# Editing a minibinder against a pyridoxamine 5'-phosphate oxidase domain

The target was a pyridoxamine 5'-phosphate oxidase N-terminal domain-containing protein from Pseudomonadota, or possibly one domain of it.

Target sequence: MWETSAINGDENMTESECDAFLRQIRIGTLCTLNEDGSPNAVPLWYEWNGEKIRLFSSRDTGKVRRLTNDPRACFSVEDPVGVPEAWVTVEGTIRILNRGGKELAVKLAKLYYEGEQRTQTVAKWSKKNDWVLLELTPSRIRSMT

Starting 66-residue minibinder: MKVESASYQVERLAEGEYEVTFRVLADGEEYVLTRRSSNPAEAVARLMAEMEAELGVKIFEPGVTF

The binder's strands rested against a target loop running from Pro80 to Pro84. Its helix crossed target Ile25, Arg26 and Ile27 and reached Tyr113, Glu114 and Gln117. Its tail followed the target's hydrophobic stretch from Val42 to Trp45 and also met Lys63 and Trp131.

All structures and binding effects described here, however plausible, were computed rather than measured.

## Variant 1: Position 45

The first edit changed binder alanine 45 to tryptophan. The alanine had rested against target Ile27.

This was predicted to weaken binding. No reliable bound structure emerged, but the bulky indole may have been too much for a spot that had held only a methyl group.

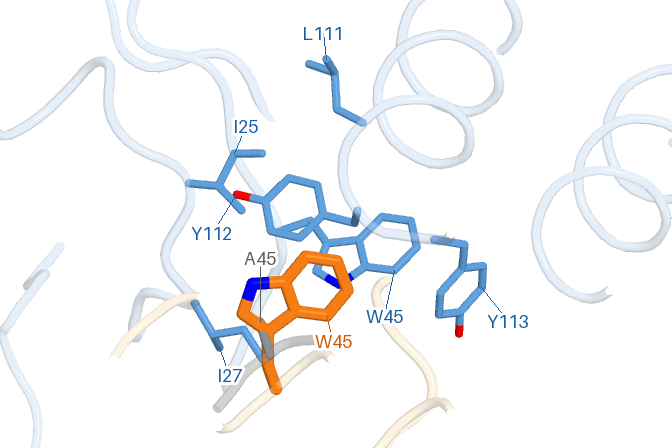
Alanine 45 to tryptophan near target Ile25, Ile27 and Tyr112, with the old side chain gray, the new one orange and target residues blue. The close-ups each come from a single predicted structure, whose polar contacts are dashed; only those that persist from model to model count as bonds in the text.

## Variant 2: Positions 40, 62, 63 and 66

Proline 40 went to methionine, while proline 62, glycine 63 and phenylalanine 66 all became glutamine. On the target, the prolines had touched Pro80, Val83 and Trp45, the glycine had hydrogen-bonded to Ser57 and Ser58, and the phenylalanine had met Val42 and Lys63.

The result was a poorer predicted binder than the start. Its placement was uncertain, though a more polar, more flexible tail might have settled less readily.

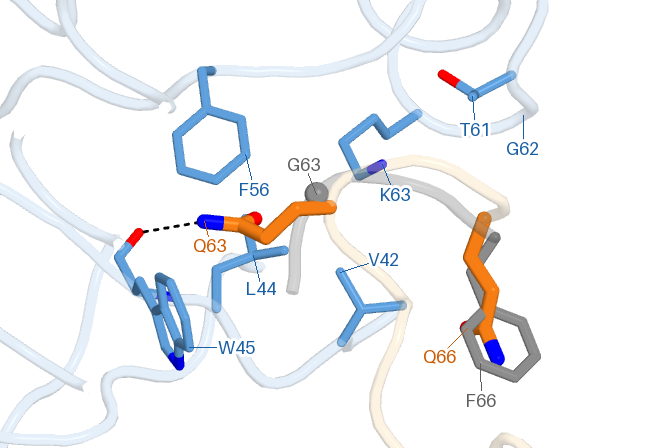
Glycine 63 and phenylalanine 66 to glutamine, near target Val42, Leu44 and Lys63.

## Variant 3: Positions 10, 42, 52 and 66

The edits were valine 10 to isoleucine, glutamate 42 to aspartate, glutamate 52 to glycine and phenylalanine 66 to tyrosine. In order, the originals had met the target's Pro80 loop, bonded to Ile25, grazed Tyr113 and Gln117, and covered Val42.

Together they were expected to reduce affinity. The complex was too uncertain to interpret, although aspartate and glycine generally suit helices less well than glutamate.

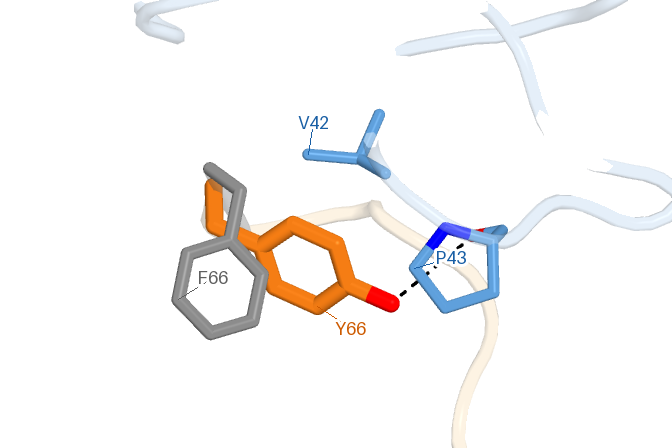
Phenylalanine 66 to tyrosine, beside target Val42 and Pro43.

## Variant 4: Positions 40, 63 and 66

This variant changed proline 40 to alanine, glycine 63 to isoleucine and phenylalanine 66 to tryptophan. Their target partners had included Pro80, Ser58 and Val42, respectively.

The combination was computed to be strongly unfavorable. With no dependable contacts to inspect, the cause remained unclear.

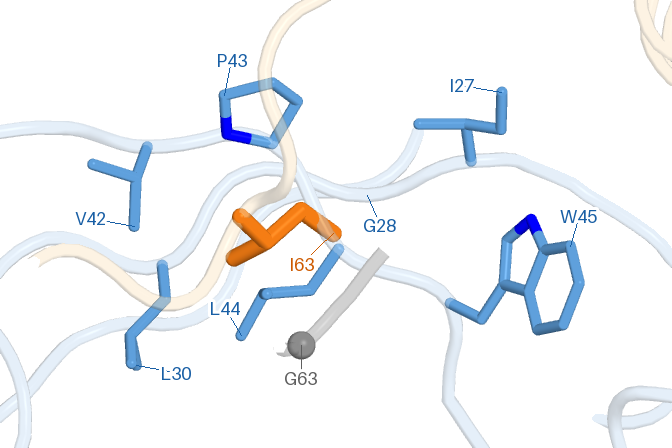
Glycine 63 to isoleucine, overlaid on the earlier pose near target Val42, Leu44 and Trp45.

## Variant 5: Positions 10, 42, 49 and 53

Valine 10 and glutamate 42 both went to isoleucine, alanine 49 to threonine and alanine 53 to serine. The first pair had touched the target's Pro80 loop and Ile25, and the alanines its Tyr113 and Gln117.

These edits were predicted to diminish binding sharply. No clear complex formed in the model, but adding beta-branched residues while removing alanines may have destabilized the helix.

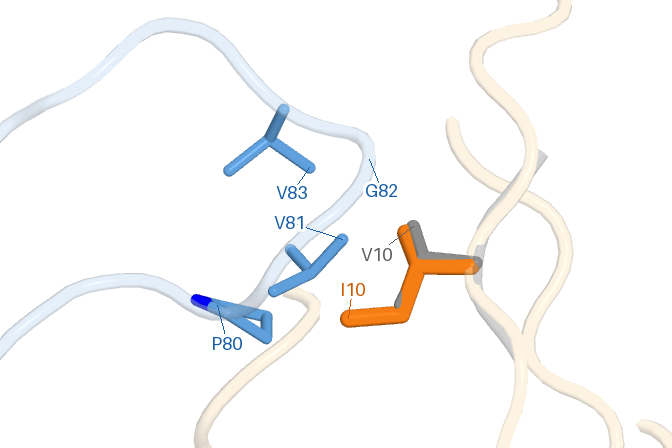
Valine 10 to isoleucine, superimposed on the earlier pose beside target Pro80 through Val83.

## Variant 6: Positions 23, 49 and 63

Here arginine 23 changed to threonine, alanine 49 to tyrosine and glycine 63 to isoleucine. The arginine had lacked a consistent partner, the alanine had met target Tyr113 and Gln117, and the glycine had bonded to target Ser57 and Ser58.

Predicted binding was essentially unchanged, so the start remained the best design so far. Binder Tyr49 hydrogen-bonded to target Trp45 and nestled against Tyr112 and Tyr113, while binder Ile63 reached target Trp125 and Trp131. Losses elsewhere, including a backbone bond to target Ile25, may have offset these gains.

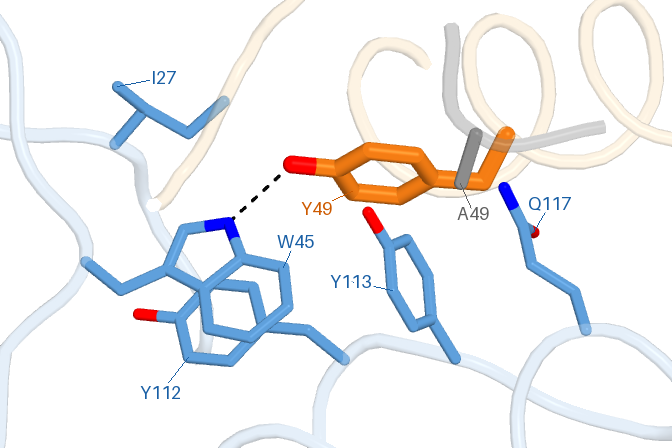
Alanine 49 to tyrosine, among target Trp45, Tyr112 and Tyr113.

## Variant 7: Positions 18, 41, 49 and 63

Tyrosine 18 went to valine, alanine 41 to isoleucine, and alanine 49 and glycine 63 to glutamine. Their respective target partners had included Val83, Arg26, Tyr113 and Ser58.

Affinity was expected to fall. The binder could not be placed reliably, and no single edit could be blamed.

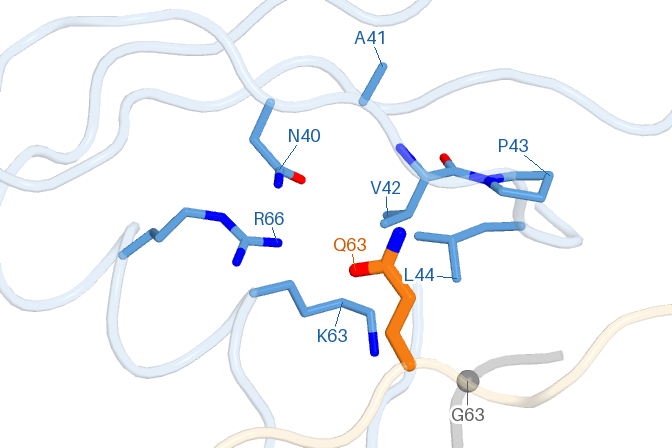
Glycine 63 to glutamine, overlaid on the earlier pose near target Val42, Lys63 and Arg66.

## Variant 8: Positions 41, 49 and 64

The edits were alanine 41 to serine, alanine 49 to tyrosine and valine 64 to glutamine. The old side chains had leaned on target Arg26, Tyr113 and Trp131.

The set was computed to be roughly neutral and was not kept. Each new side chain made a hydrogen bond, the serine to target Arg26 and the others to target Trp45. The helix, however, lost earlier interactions with target Ile25, Ile27 and Gln117, perhaps cancelling the benefit.

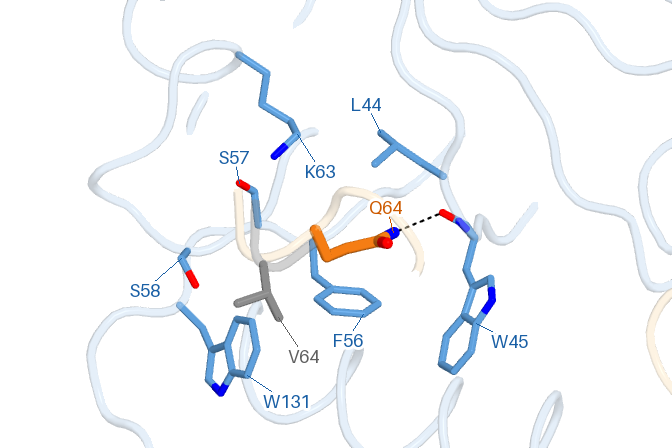
Valine 64 to glutamine, near target Leu44, Trp45 and Phe56.

## Variant 9: Position 52

A lone edit changed glutamate 52 to glutamine. The glutamate had only brushed target Tyr113 and Gln117.

Removing its charge was predicted to weaken binding, and left the binding mode uncertain. Such faint original contacts did not explain the loss.

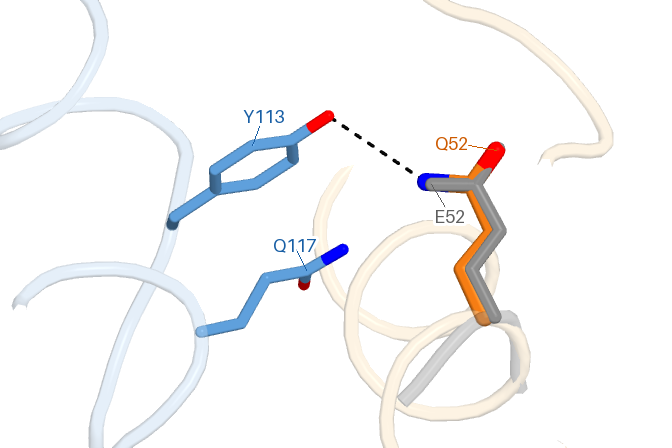
Glutamate 52 to glutamine, beside target Tyr113 and Gln117.

## Variant 10: Position 41

Alanine 41, which had lain against target Arg26, changed to serine by itself.

This was computed to be unfavorable, with no trustworthy structure to show why. Since variant 8 had held level with the same serine, its other two edits apparently compensated.

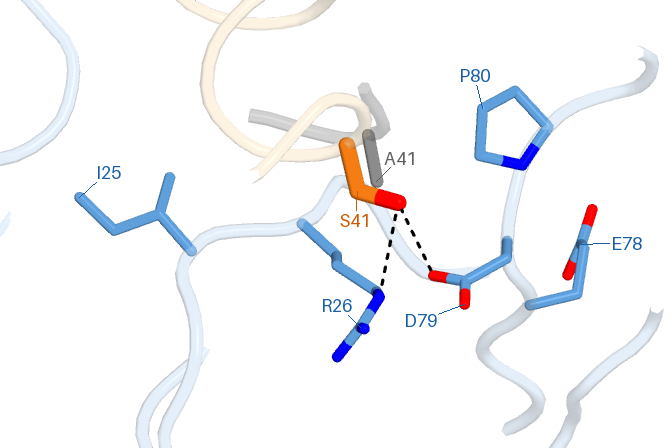
Alanine 41 to serine, near target Arg26, Glu78 and Asp79.

## Variant 11: Position 41

Next came alanine 41 to asparagine, at the same contact with target Arg26.

It was expected to reduce affinity greatly. Its contacts could not be established, but a larger penalty than serine's suggested limited room for a polar group.

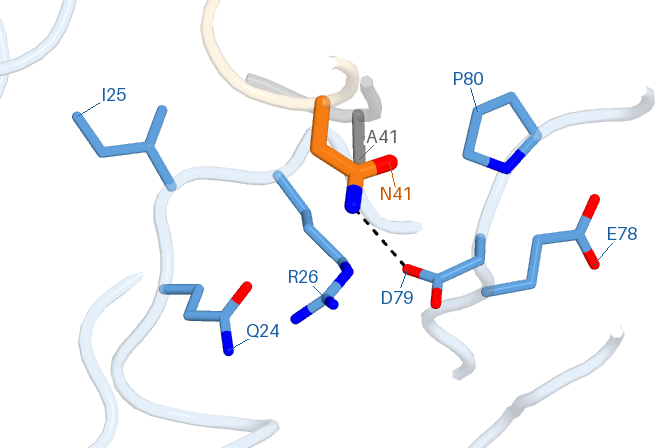
Alanine 41 to asparagine, near target Arg26, Asp79 and Pro80.

## Variant 12: Positions 41, 60, 62 and 64

Alanine 41 went to lysine, phenylalanine 60 and proline 62 to tyrosine, and valine 64 to leucine. The alanine had touched target Arg26, while the tail residues had covered target Ile27, Pro43 through Trp45, and Trp131.

This was a far poorer predicted binder, without a settled position. Charge repulsion from target Arg26 or crowding along the tail could have contributed.

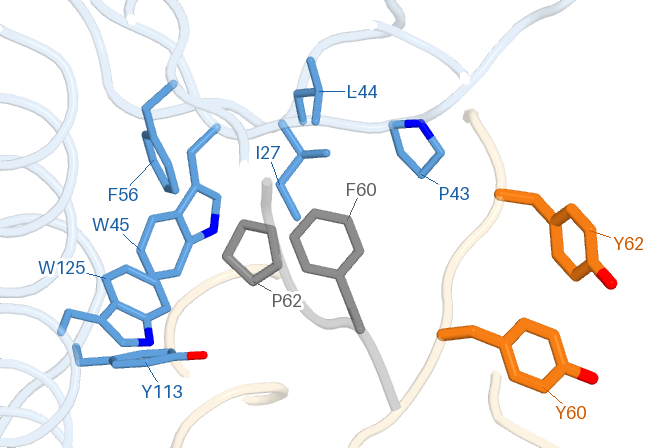
Phenylalanine 60 and proline 62 to tyrosine, overlaid on the earlier pose near target Ile27, Trp45 and Trp125.

## Variant 13: Positions 45, 63 and 66

Alanine 45 and glycine 63 changed to isoleucine, and phenylalanine 66 to tryptophan. On the target, the alanine had touched Ile27, the glycine Ser57 and Ser58, and the phenylalanine Val42 and Lys63.

The trio was predicted to boost binding greatly and became the best design so far. Binder Ile45 spanned target Ile25, Arg26, Ile27 and Tyr112. Binder Ile63 lay against target Trp125, Lys128 and Trp131, while binder Trp66 covered target Val42 and bonded through its backbone to Arg66.

Fuller hydrophobic packing probably helped. Variant 4 had carried the same tail edits, which pointed toward a role for binder Ile45, though the two also differed at position 40.

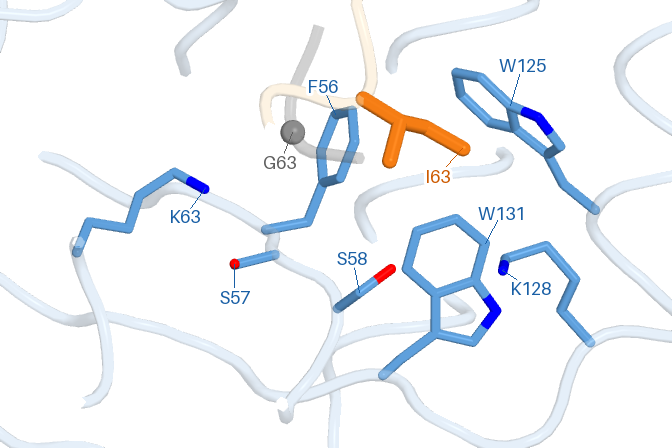
Glycine 63 to isoleucine, beside target Trp125, Lys128 and Trp131.

## Variant 14: Position 41

Alanine 41 to serine returned on the new background, where the alanine had touched target Arg26 and Pro80.

This time it was expected to enhance affinity, and it was carried forward. The serine stayed against target Arg26 and added a hydrogen bond to Asp79. Given its predicted cost in variant 10, the intervening edits may have seated the helix so that the hydroxyl could find this partner.

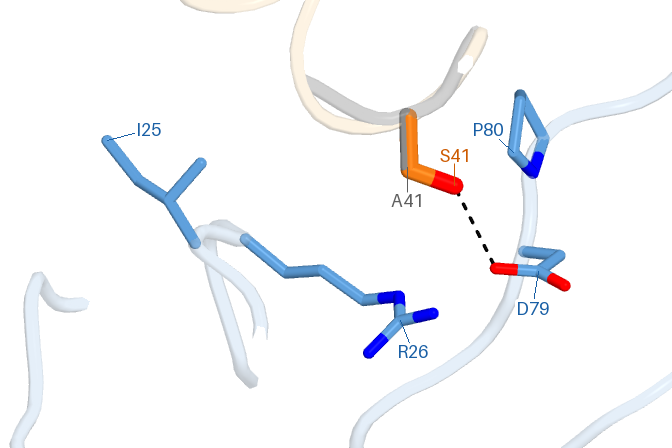
Alanine 41 to serine, beside target Arg26, Asp79 and Pro80.

## Variant 15: Positions 10, 18, 60 and 64

Valine 10 went to alanine, tyrosine 18 to phenylalanine, phenylalanine 60 to asparagine and valine 64 to leucine. The first two had rested on the target's Pro80 loop, and the others on its Ile27, Val42 through Trp45, and Lys63.

Binding was predicted to weaken severely, and no credible complex emerged. Losing the ring at binder position 60 was one plausible cause, since asparagine is a poor cover for a hydrophobic surface.

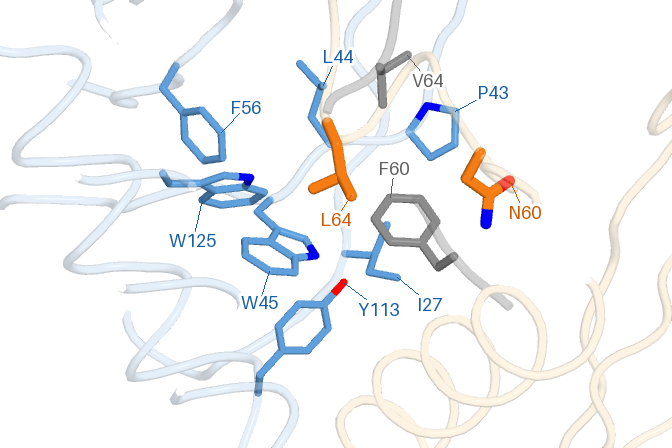
Valine 64 to leucine and phenylalanine 60 to asparagine, near target Ile27, Leu44 and Trp45.

## Variant 16: Positions 49, 52 and 63

The edits were alanine 49 to proline, glutamate 52 to alanine and isoleucine 63 to valine. The originals had, respectively, touched target Tyr113, hydrogen-bonded to Gln117, and lain against Trp125, Lys128 and Trp131.

They were computed to be highly unfavorable. The new contacts were uncertain, but proline lacks a backbone amide hydrogen and may have disrupted the helix.

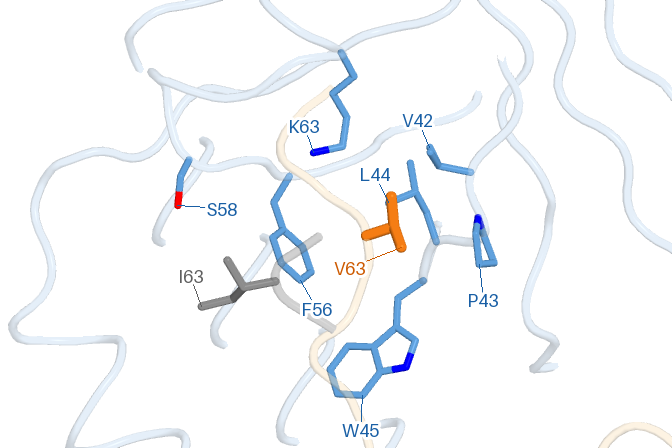
Isoleucine 63 to valine, superimposed on the earlier pose near target Leu44, Phe56 and Ser58.

## Variant 17: Positions 45, 63 and 66

Isoleucine 45 to phenylalanine accompanied two reversions, isoleucine 63 to glycine and tryptophan 66 to phenylalanine. The outgoing residues had covered the target patches around Ile27, Trp125 and Val42.

A much poorer predicted binder resulted, with no well-defined placement. As in variant 1, a ring at position 45 may have fitted badly, though the tail reversions could also have mattered.

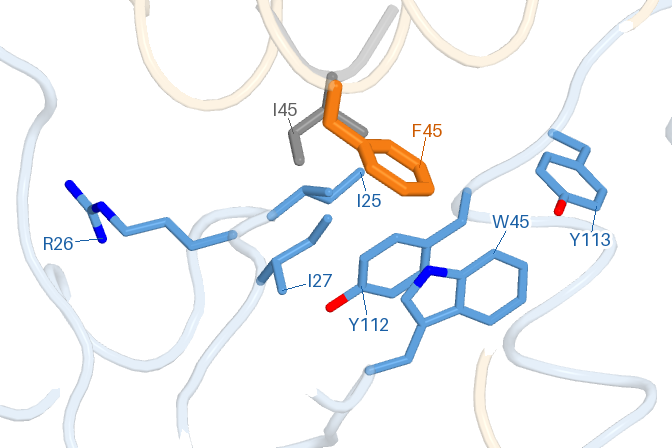
Isoleucine 45 to phenylalanine, near target Ile25, Ile27 and Tyr112.

## Variant 18: Positions 40, 49, 63 and 64

Proline 40 changed to alanine, alanine 49 to tyrosine, isoleucine 63 to threonine and valine 64 to glutamine. Their respective target partners had included Val83, Tyr113, Trp125 and Leu44.

These edits were predicted to strengthen binding, giving a new best design so far. Binder Tyr49 again hydrogen-bonded to target Trp45 and joined Tyr112 and Tyr113, while binder Thr63 stayed against target Trp125 and Trp131. The binder's Ala40 only grazed the surface, its Gln64 kept just a backbone bond to target Lys63, and its Ser41 lost the bond to target Asp79.

The added aromatic packing may have outweighed those losses. Still, the tyrosine was never tested alone, and variants 6 and 8 had carried it without a predicted gain.

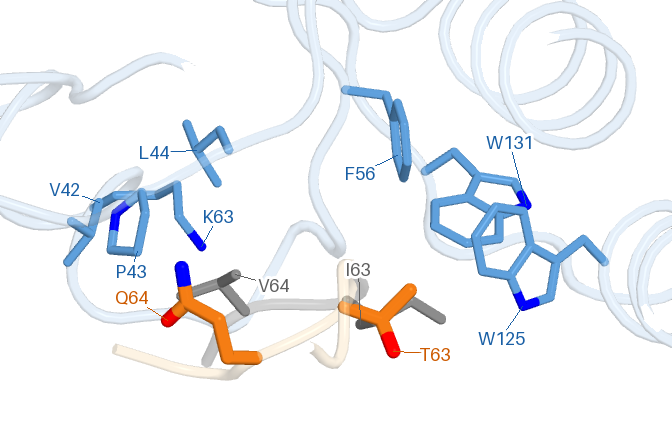
Valine 64 to glutamine and isoleucine 63 to threonine, near target Lys63, Trp125 and Trp131.

## Variant 19: Positions 42, 46 and 60

Glutamate 42 went to isoleucine, arginine 46 to glutamine and phenylalanine 60 to alanine. On the target, the glutamate had touched Ile25, and the phenylalanine Ile27, Pro43 and Trp45. The arginine had formed a salt bridge with target Glu114 and bonded to the backbone of Leu111 and Tyr112.

The set was expected to reduce affinity steeply and was dropped. No dependable structure emerged, but removing both a charged and an aromatic anchor was a likely reason.

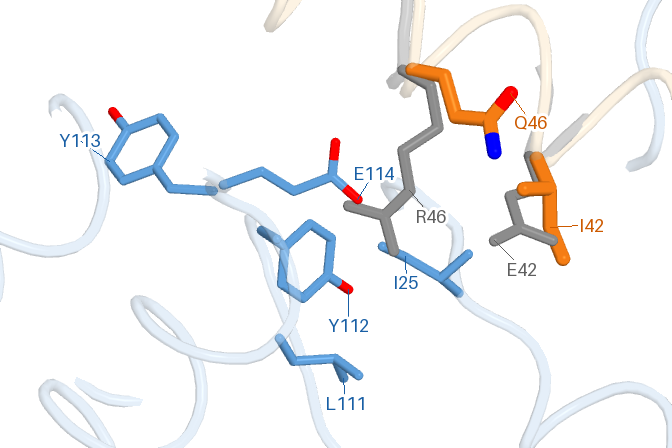
Arginine 46 to glutamine and glutamate 42 to isoleucine, overlaid on the earlier pose near target Ile25, Leu111 and Glu114.

## What this target wants from a binder

Variant 18 was the best overall, a far better predicted binder than the start, with a confidently modelled interface. Its new residues were Ala40, Ser41, Ile45, Tyr49, Thr63, Gln64 and Trp66.

Final sequence: MKVESASYQVERLAEGEYEVTFRVLADGEEYVLTRRSSNASEAVIRLMYEMEAELGVKIFEPTQTW

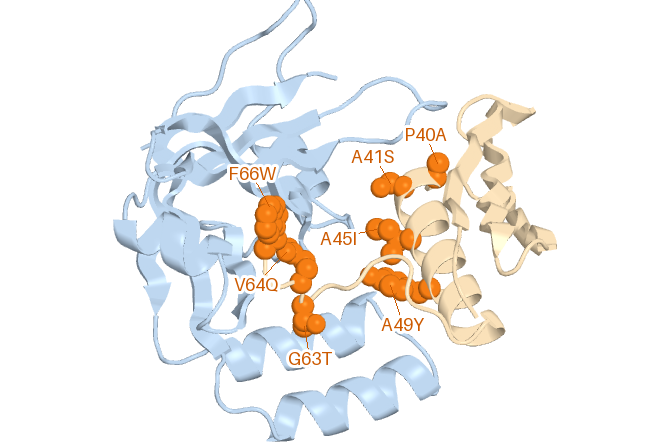
The final complex, with the target pale blue, the binder pale orange and side chains that differ from the start as orange spheres.

On the binder's helix, the predictions favored a medium-sized aliphatic side chain at 45 against target Ile25 through Ile27, arginine at 46 facing target Glu114, and tyrosine at 49 among the target's aromatic rings. Glutamate beat glutamine at 52. Position 41 did best small, with serine helping only after other edits were in place.

In the tail, they favored phenylalanine at 60 over target Pro43 and Trp45, isoleucine or threonine at 63 against target Trp125 and Trp131, and tryptophan at 66 on target Val42. Binder Tyr8, Val10 and Tyr18 supplied hydrophobic cover for the target's Pro80 loop.

The predictions disfavored designs with aromatic rings at 45, larger residues at 41, proline or glycine within the helix, or replacements for binder Arg46 or Phe60. Most of these preferences came from combined edits, so they are best treated as features that worked together in the models.